# Changing an antibody Fv against 2'-5' RNA ligase

The target is 2'-5' RNA ligase from Eubacteriales, possibly a single domain of it.

Target sequence: MYLISLYFDEKIEKTIQQLIDKVAEKSGNKYMIEGRVPPHITISAFETEEESKVINVIDKVMREIKRGTLNWVSIGVFKKQVIFLMPVLNEYLNNLSFLINDSLLSVSDITFNKFYMPMQWVPHTTIGKKLSEEEMIIAFKTLQNNFKMFSGQVTKIGLAKTNPYEEIKVWIL

Starting Fv, with heavy (H:) and light (L:) chains each numbered sequentially: VH: EVKLVESGEGLVKPGGSLKLSCAASGFTFSSAIFSWVRQTPEKRLDWVAYIWPFVNFKYYADTVKGRFTISRDNARNTLYLQMSSLKSEDTAMYYCTRLERTEFSKWLSVWGTGTTVTVSS VL: DIVMTQSQKFMSTSVGDRVSVTCKASQNVRNYLAWYQQKSGQSPKVVIYSASTRYSGVPDRFTGSGSGTDFTLTISNVQSEDLAEYFCHQGITFDQTFGGGTKLEIK

Every structure and binding effect here is predicted by computer, not measured.

## Trial 1: H:asparagine 56 to aspartate, L:phenylalanine 94 to leucine

H:Asn56, in CDR-H2, rests against the target's Lys66 (unprefixed residues are always the target's). L:Phe94, in CDR-L3, contacts Val61 and Ser103. If you tried both changes, what would you anticipate for binding?

Result: A predicted improvement, making this the working design. H:Asp56 stays against Lys66, L:Leu94 contacts Lys60 and Val61, and H:Phe57 gains Glu64. Aspartate may complement the lysine's charge, but neither change is tested alone.

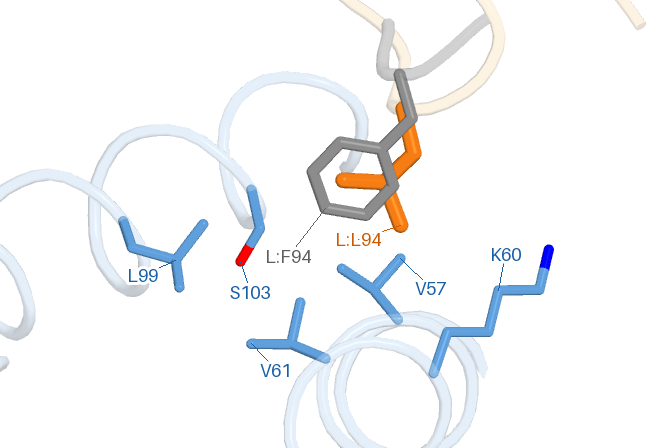
L:phenylalanine 94 to leucine is shown near Lys60, Val61 and Ser103, with the old side chain gray, the new orange and the target blue. Only one of the repeated predictions is pictured each time, with dashes for its possible hydrogen bonds; the text goes by what most predictions agree on, which may be fewer bonds.

## Trial 2: H:tyrosine 59 to glutamate, H:glutamate 103 to alanine, L:tyrosine 32 to phenylalanine

H:Tyr59 grazes Lys60, and H:Glu103, in CDR-H3, brushes Phe98, Pro118 and Met119. L:Tyr32, in CDR-L1, lies against Leu105. Is this combination neutral for binding?

Result: No, it is predicted to be detrimental and is dropped. L:Phe32 keeps Leu105, but H:Glu59 finds no lasting partner, H:Ala103 only skims Phe98 and Pro118, and L:Leu94 loses Lys60 and Val61. The thinner packing may be responsible.

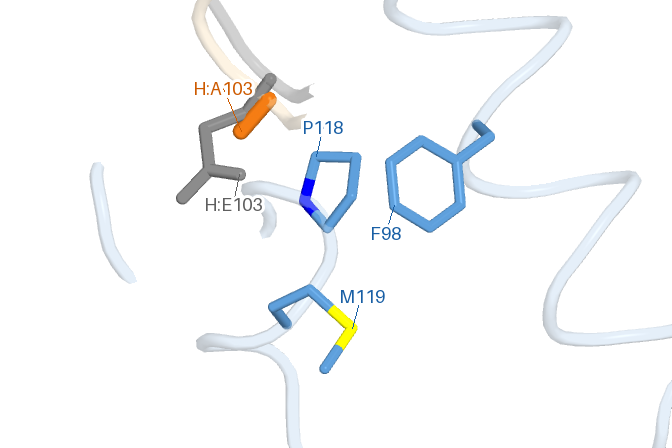
H:glutamate 103 to alanine is shown with Phe98, Pro118 and Met119.

## Trial 3: H:valine 55 to tryptophan, H:lysine 106 to histidine, L:tyrosine 32 to leucine

H:Val55 nestles against helical Tyr92, Asn95 and Leu96, and makes a backbone-to-backbone hydrogen bond with Lys66. H:Lys106 forms a salt bridge with Asp102, and L:Tyr32 touches Leu105. Does the target get a stronger partner?

Result: No, a far weaker one is predicted, and it is discarded. The complex cannot be modelled reliably, so the new contacts are unknown. Tryptophan's bulk and histidine's weaker charge are plausible causes.

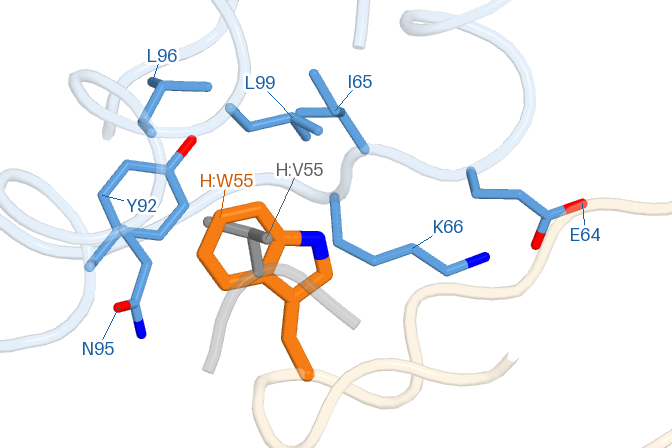
H:valine 55 to tryptophan is shown with Lys66, Tyr92, Asn95 and Leu96.

## Trial 4: H:valine 55 to leucine, L:arginine 30 to asparagine

H:Val55 sits against Tyr92, Asn95 and Leu96, while L:Arg30 hydrogen-bonds to the loop backbone at Val107. Any binding benefit?

Result: None. The pair is a predicted liability and is set aside. H:Leu55 keeps valine's contacts and adds Leu99, but L:Asn30 loses hold of the target and L:Leu94 leaves Val61. Asparagine may be too short to replace arginine, though leucine could share the blame.

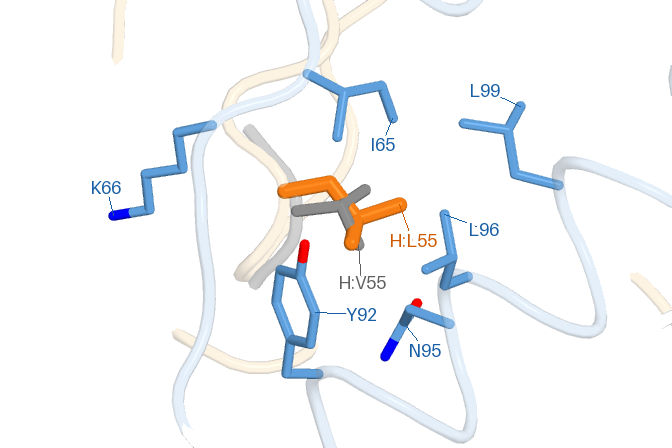
H:valine 55 to leucine is shown with Tyr92, Asn95, Leu96 and Leu99.

## Trial 5: L:glycine 91 to leucine

L:Gly91, in CDR-L3, has no consistent contact with the target. Is this change bad news for binding?

Result: No, the prediction is good news, and this becomes the working design. L:Leu91 makes no lasting contact either, yet H:Tyr59 now settles against Lys60 and H:Glu103 against Met119. The effect seems indirect, perhaps through steadier binding loops.

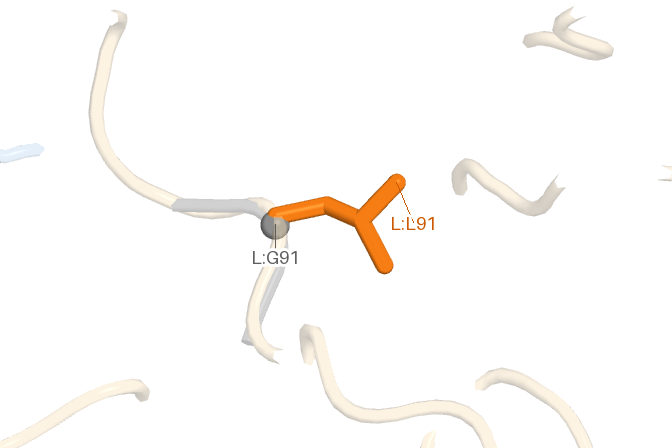
L:glycine 91 to leucine is shown, with no target residue close enough to draw.

## Trial 6: L:arginine 30 to leucine, L:leucine 94 to lysine

L:Arg30 hydrogen-bonds to the backbone of Leu105 and Val107. L:Leu94 lies against Lys60, Val61 and Ser103. What would you expect from replacing both?

Result: A steep predicted decline, so neither is kept. L:Leu30 disengages, L:Lys94 only brushes its surroundings, and H:Tyr59 loses Lys60. Leucine's side chain cannot donate hydrogen bonds, and a positive charge probably sits poorly beside Lys60.

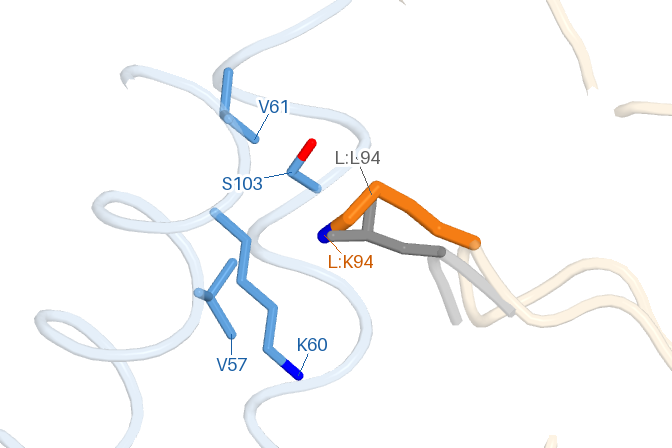
L:leucine 94 to lysine is shown with Val57, Lys60, Val61 and Ser103.

## Trial 7: H:valine 55 to methionine

H:Val55 contacts Ile65, Tyr92, Asn95 and Leu96, with its backbone bonded to Lys66. Is swapping one hydrophobic residue for another neutral?

Result: No, it is predicted to be highly detrimental, and valine stays. H:Met55 touches the same side chains but loses the backbone bond. H:Asp56 leaves Lys66, H:Tyr59 leaves Lys60, and H:Arg101 trades its hydrogen bond to Asn95 for a salt bridge with Asp102. The longer, unbranched side chain may displace the loop.

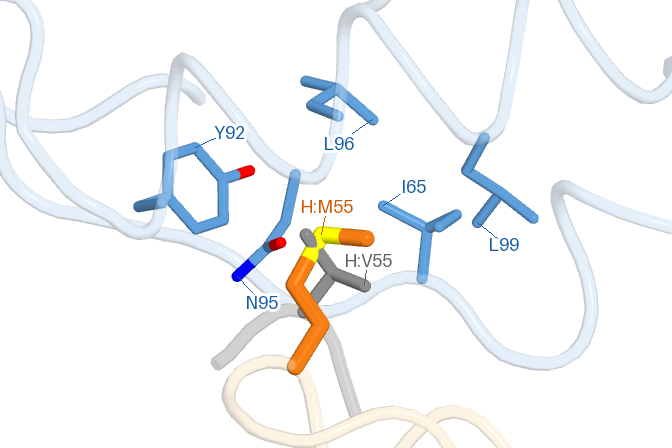
H:valine 55 to methionine is shown with Ile65, Tyr92, Asn95 and Leu96.

## Trial 8: H:phenylalanine 104 to methionine

H:Phe104, in CDR-H3, has no stable target contact. Does methionine make a stronger partner?

Result: No, a roughly equivalent one is predicted, and the working design stands. H:Met104 also stays unengaged. H:Arg101 exchanges its Asn95 bond for a salt bridge with Asp102, and L:Ile92 gains Ser106, shifts that may balance out.

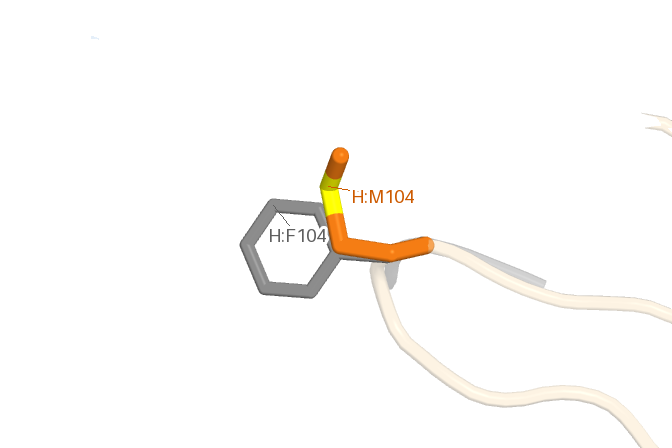
H:phenylalanine 104 to methionine is shown, with no target residue within drawing range.

## Trial 9: H:tyrosine 50 to isoleucine

H:Tyr50, in CDR-H2, makes no sustained contact with the target. Any benefit from isoleucine?

Result: Essentially no predicted benefit or harm, and tyrosine remains. H:Ile50 is equally uninvolved, which probably explains the tolerance, although L:Leu94 loses Ser103.

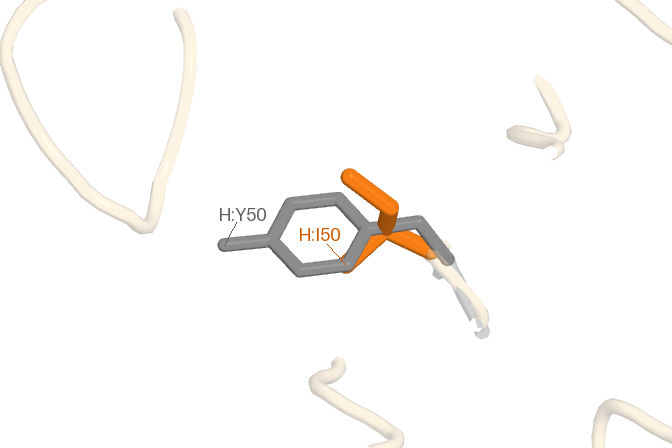
H:tyrosine 50 to isoleucine is shown, with no target residue near enough to draw.

## Trial 10: H:tyrosine 50 to isoleucine, H:phenylalanine 104 to methionine, H:leucine 108 to phenylalanine

Like H:Tyr50 and H:Phe104, H:Leu108 in CDR-H3 has no regular target partner. Is changing all three bad news?

Result: Neither good nor bad, by prediction, and the working design holds. None of the replacements engages the target, and L:Leu94 again loses Ser103. These hydrophobic swaps seem to offer the interface little.

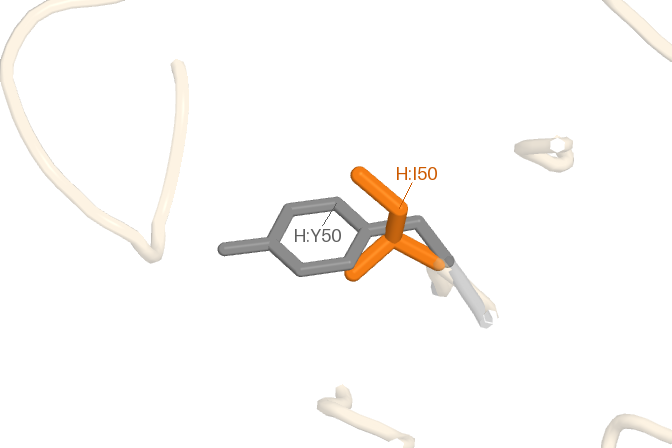
H:tyrosine 50 to isoleucine is shown, again without target residues in range.

## Trial 11: H:tryptophan 52 to valine, H:glutamate 103 to glycine, H:phenylalanine 104 to methionine

H:Trp52 lies against Phe98 and Leu99, H:Glu103 meets Pro118 and Met119, and H:Phe104 is unengaged. What would you anticipate for binding?

Result: A predicted improvement, and all three changes enter the working design. H:Gly103 only skims the target, but H:Met104 now contacts Asn101, Asp102, Leu105, Met117 and Pro118. H:Val52 touches Asn95, the H:Pro53 backbone hydrogen-bonds to Asn95, H:Ser31 bonds to Glu91, and H:Phe54 gains Tyr92. H:Tyr59 and L:Leu94 lose Lys60.

Methionine alone made little difference, so the smaller valine, the flexible glycine or both may let the loops settle and bring it within reach.

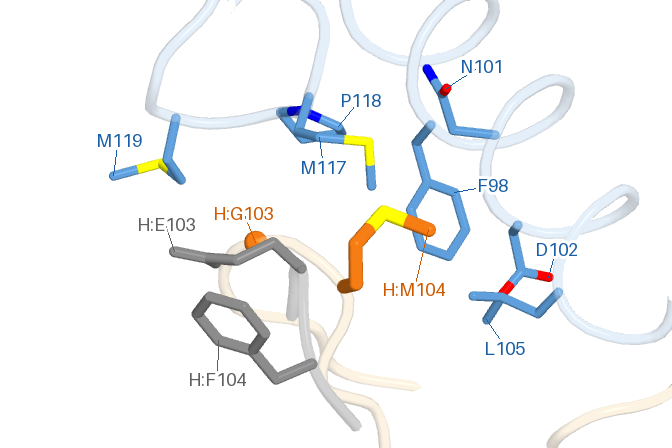
H:phenylalanine 104 to methionine and H:glutamate 103 to glycine are shown with Asp102, Leu105, Met117 and Pro118.

## Trial 12: H:valine 55 to asparagine, L:leucine 94 to tryptophan

H:Val55 contacts Ile65, Tyr92, Asn95 and Leu96 and bonds to the Lys66 backbone. L:Leu94 touches Ser103. Is this pair neutral?

Result: No, it is predicted to be severely detrimental and is dropped. H:Asn55 merely rests on Lys66, and L:Trp94 meets Leu99 instead of Ser103. H:Phe54 gains Asn95, but H:Val52 loses it, and both H:Ser31 and H:Phe54 leave Glu91. Polar asparagine probably suits the largely hydrophobic patch poorly, and tryptophan may also shift the binder.

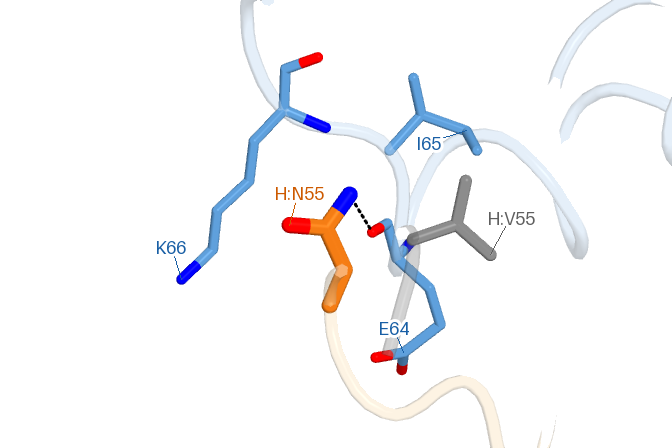
H:valine 55 to asparagine is shown with Glu64, Ile65 and Lys66, the old binder overlaid on the new pose.

## Trial 13: H:phenylalanine 57 to tryptophan, L:tyrosine 32 to tryptophan

H:Phe57 covers Val61, Glu64, Ile65 and Leu99, while L:Tyr32 leans on Leu105. Do larger rings make a stronger partner?

Result: No, a weaker one is predicted, and neither is kept. Both tryptophans retain the old contacts, and H:Trp57 adds a hydrogen bond to the Val61 backbone. However, H:Pro53 loses its bond to Asn95 and L:Arg30 its bond to Val107. The extra bulk may push these neighbors out of position.

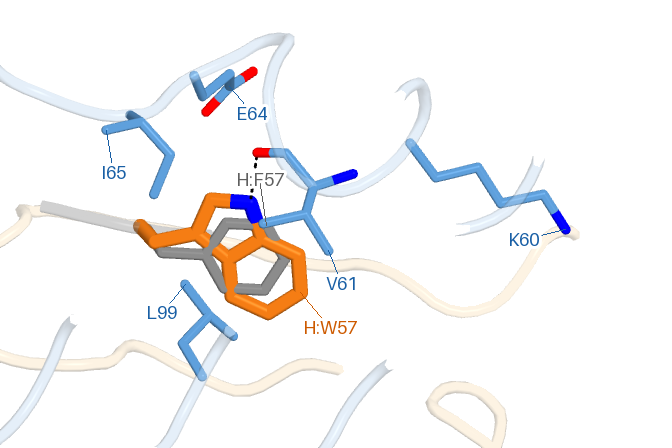
H:phenylalanine 57 to tryptophan is shown with Val61, Glu64, Ile65 and Leu99.

## Trial 14: H:serine 31 to tyrosine, H:tyrosine 50 to arginine, H:valine 55 to isoleucine

H:Ser31, in CDR-H1, hydrogen-bonds to Glu91, and H:Tyr50 grazes Leu99. H:Val55 occupies its patch between Ile65 and Leu96. Any binding benefit?

Result: No clear benefit or harm is predicted, so the working design stays. H:Tyr31 touches Glu91 without the hydrogen bond, and H:Arg50 forms a salt bridge with Asp102. H:Ile55 keeps the Lys66 backbone bond and trades Ile65 for Leu99. Isoleucine, beta-branched like valine, may be tolerated, though gains and losses could be cancelling.

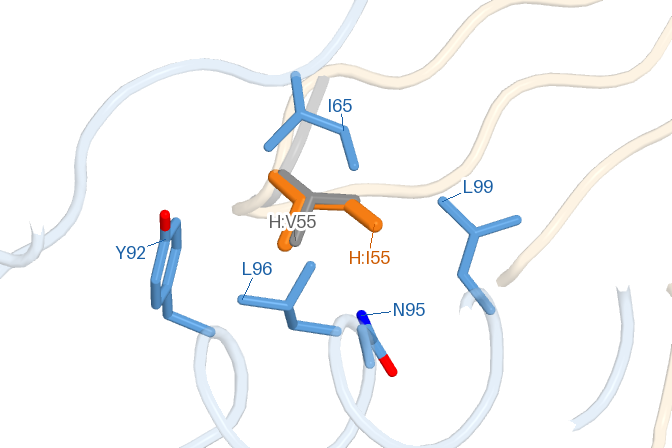
H:valine 55 to isoleucine is shown with Ile65, Tyr92, Asn95, Leu96 and Leu99.

## The final design

The best design comes from trial 11 and includes the changes from trials 1 and 5. Its interface is modelled confidently, and it is predicted to bind far better than the start.

Final sequence: VH: EVKLVESGEGLVKPGGSLKLSCAASGFTFSSAIFSWVRQTPEKRLDWVAYIVPFVDFKYYADTVKGRFTISRDNARNTLYLQMSSLKSEDTAMYYCTRLERTGMSKWLSVWGTGTTVTVSS VL: DIVMTQSQKFMSTSVGDRVSVTCKASQNVRNYLAWYQQKSGQSPKVVIYSASTRYSGVPDRFTGSGSGTDFTLTISNVQSEDLAEYFCHQLITLDQTFGGGTKLEIK

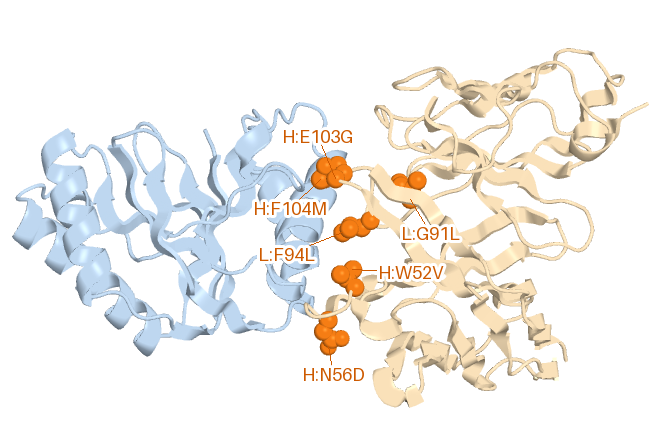
The final complex shows the target pale blue, the binder pale orange and the changed side chains as orange spheres.

## What this target wants

The predictions favor a compact, beta-branched hydrophobic residue at H:55, set against Ile65, Tyr92, Asn95 and Leu96 with its backbone bonded to Lys66. Around it, aromatic H:Phe54 and H:Phe57 cover the target's helices, and H:Asp56 meets Lys66.

They also favor H:Met104 reaching Leu105, Met117 and Pro118, in company with small residues at H:52 and H:103. L:Tyr32 and L:Ile92 add packing on Leu105, and leucine suits both L:94 and, indirectly, L:91. The polar anchors are H:Ser31 to Glu91, H:Arg101 and the H:Pro53 backbone to Asn95, H:Lys106 to Asp102, and L:Arg30 to the Leu105 and Val107 backbone.

The clearest change to avoid is methionine at H:55. Evidence from combined changes also argues against leucine, tryptophan or asparagine there, lysine or tryptophan at L:94, larger rings at H:57 and L:32, and giving up L:Arg30.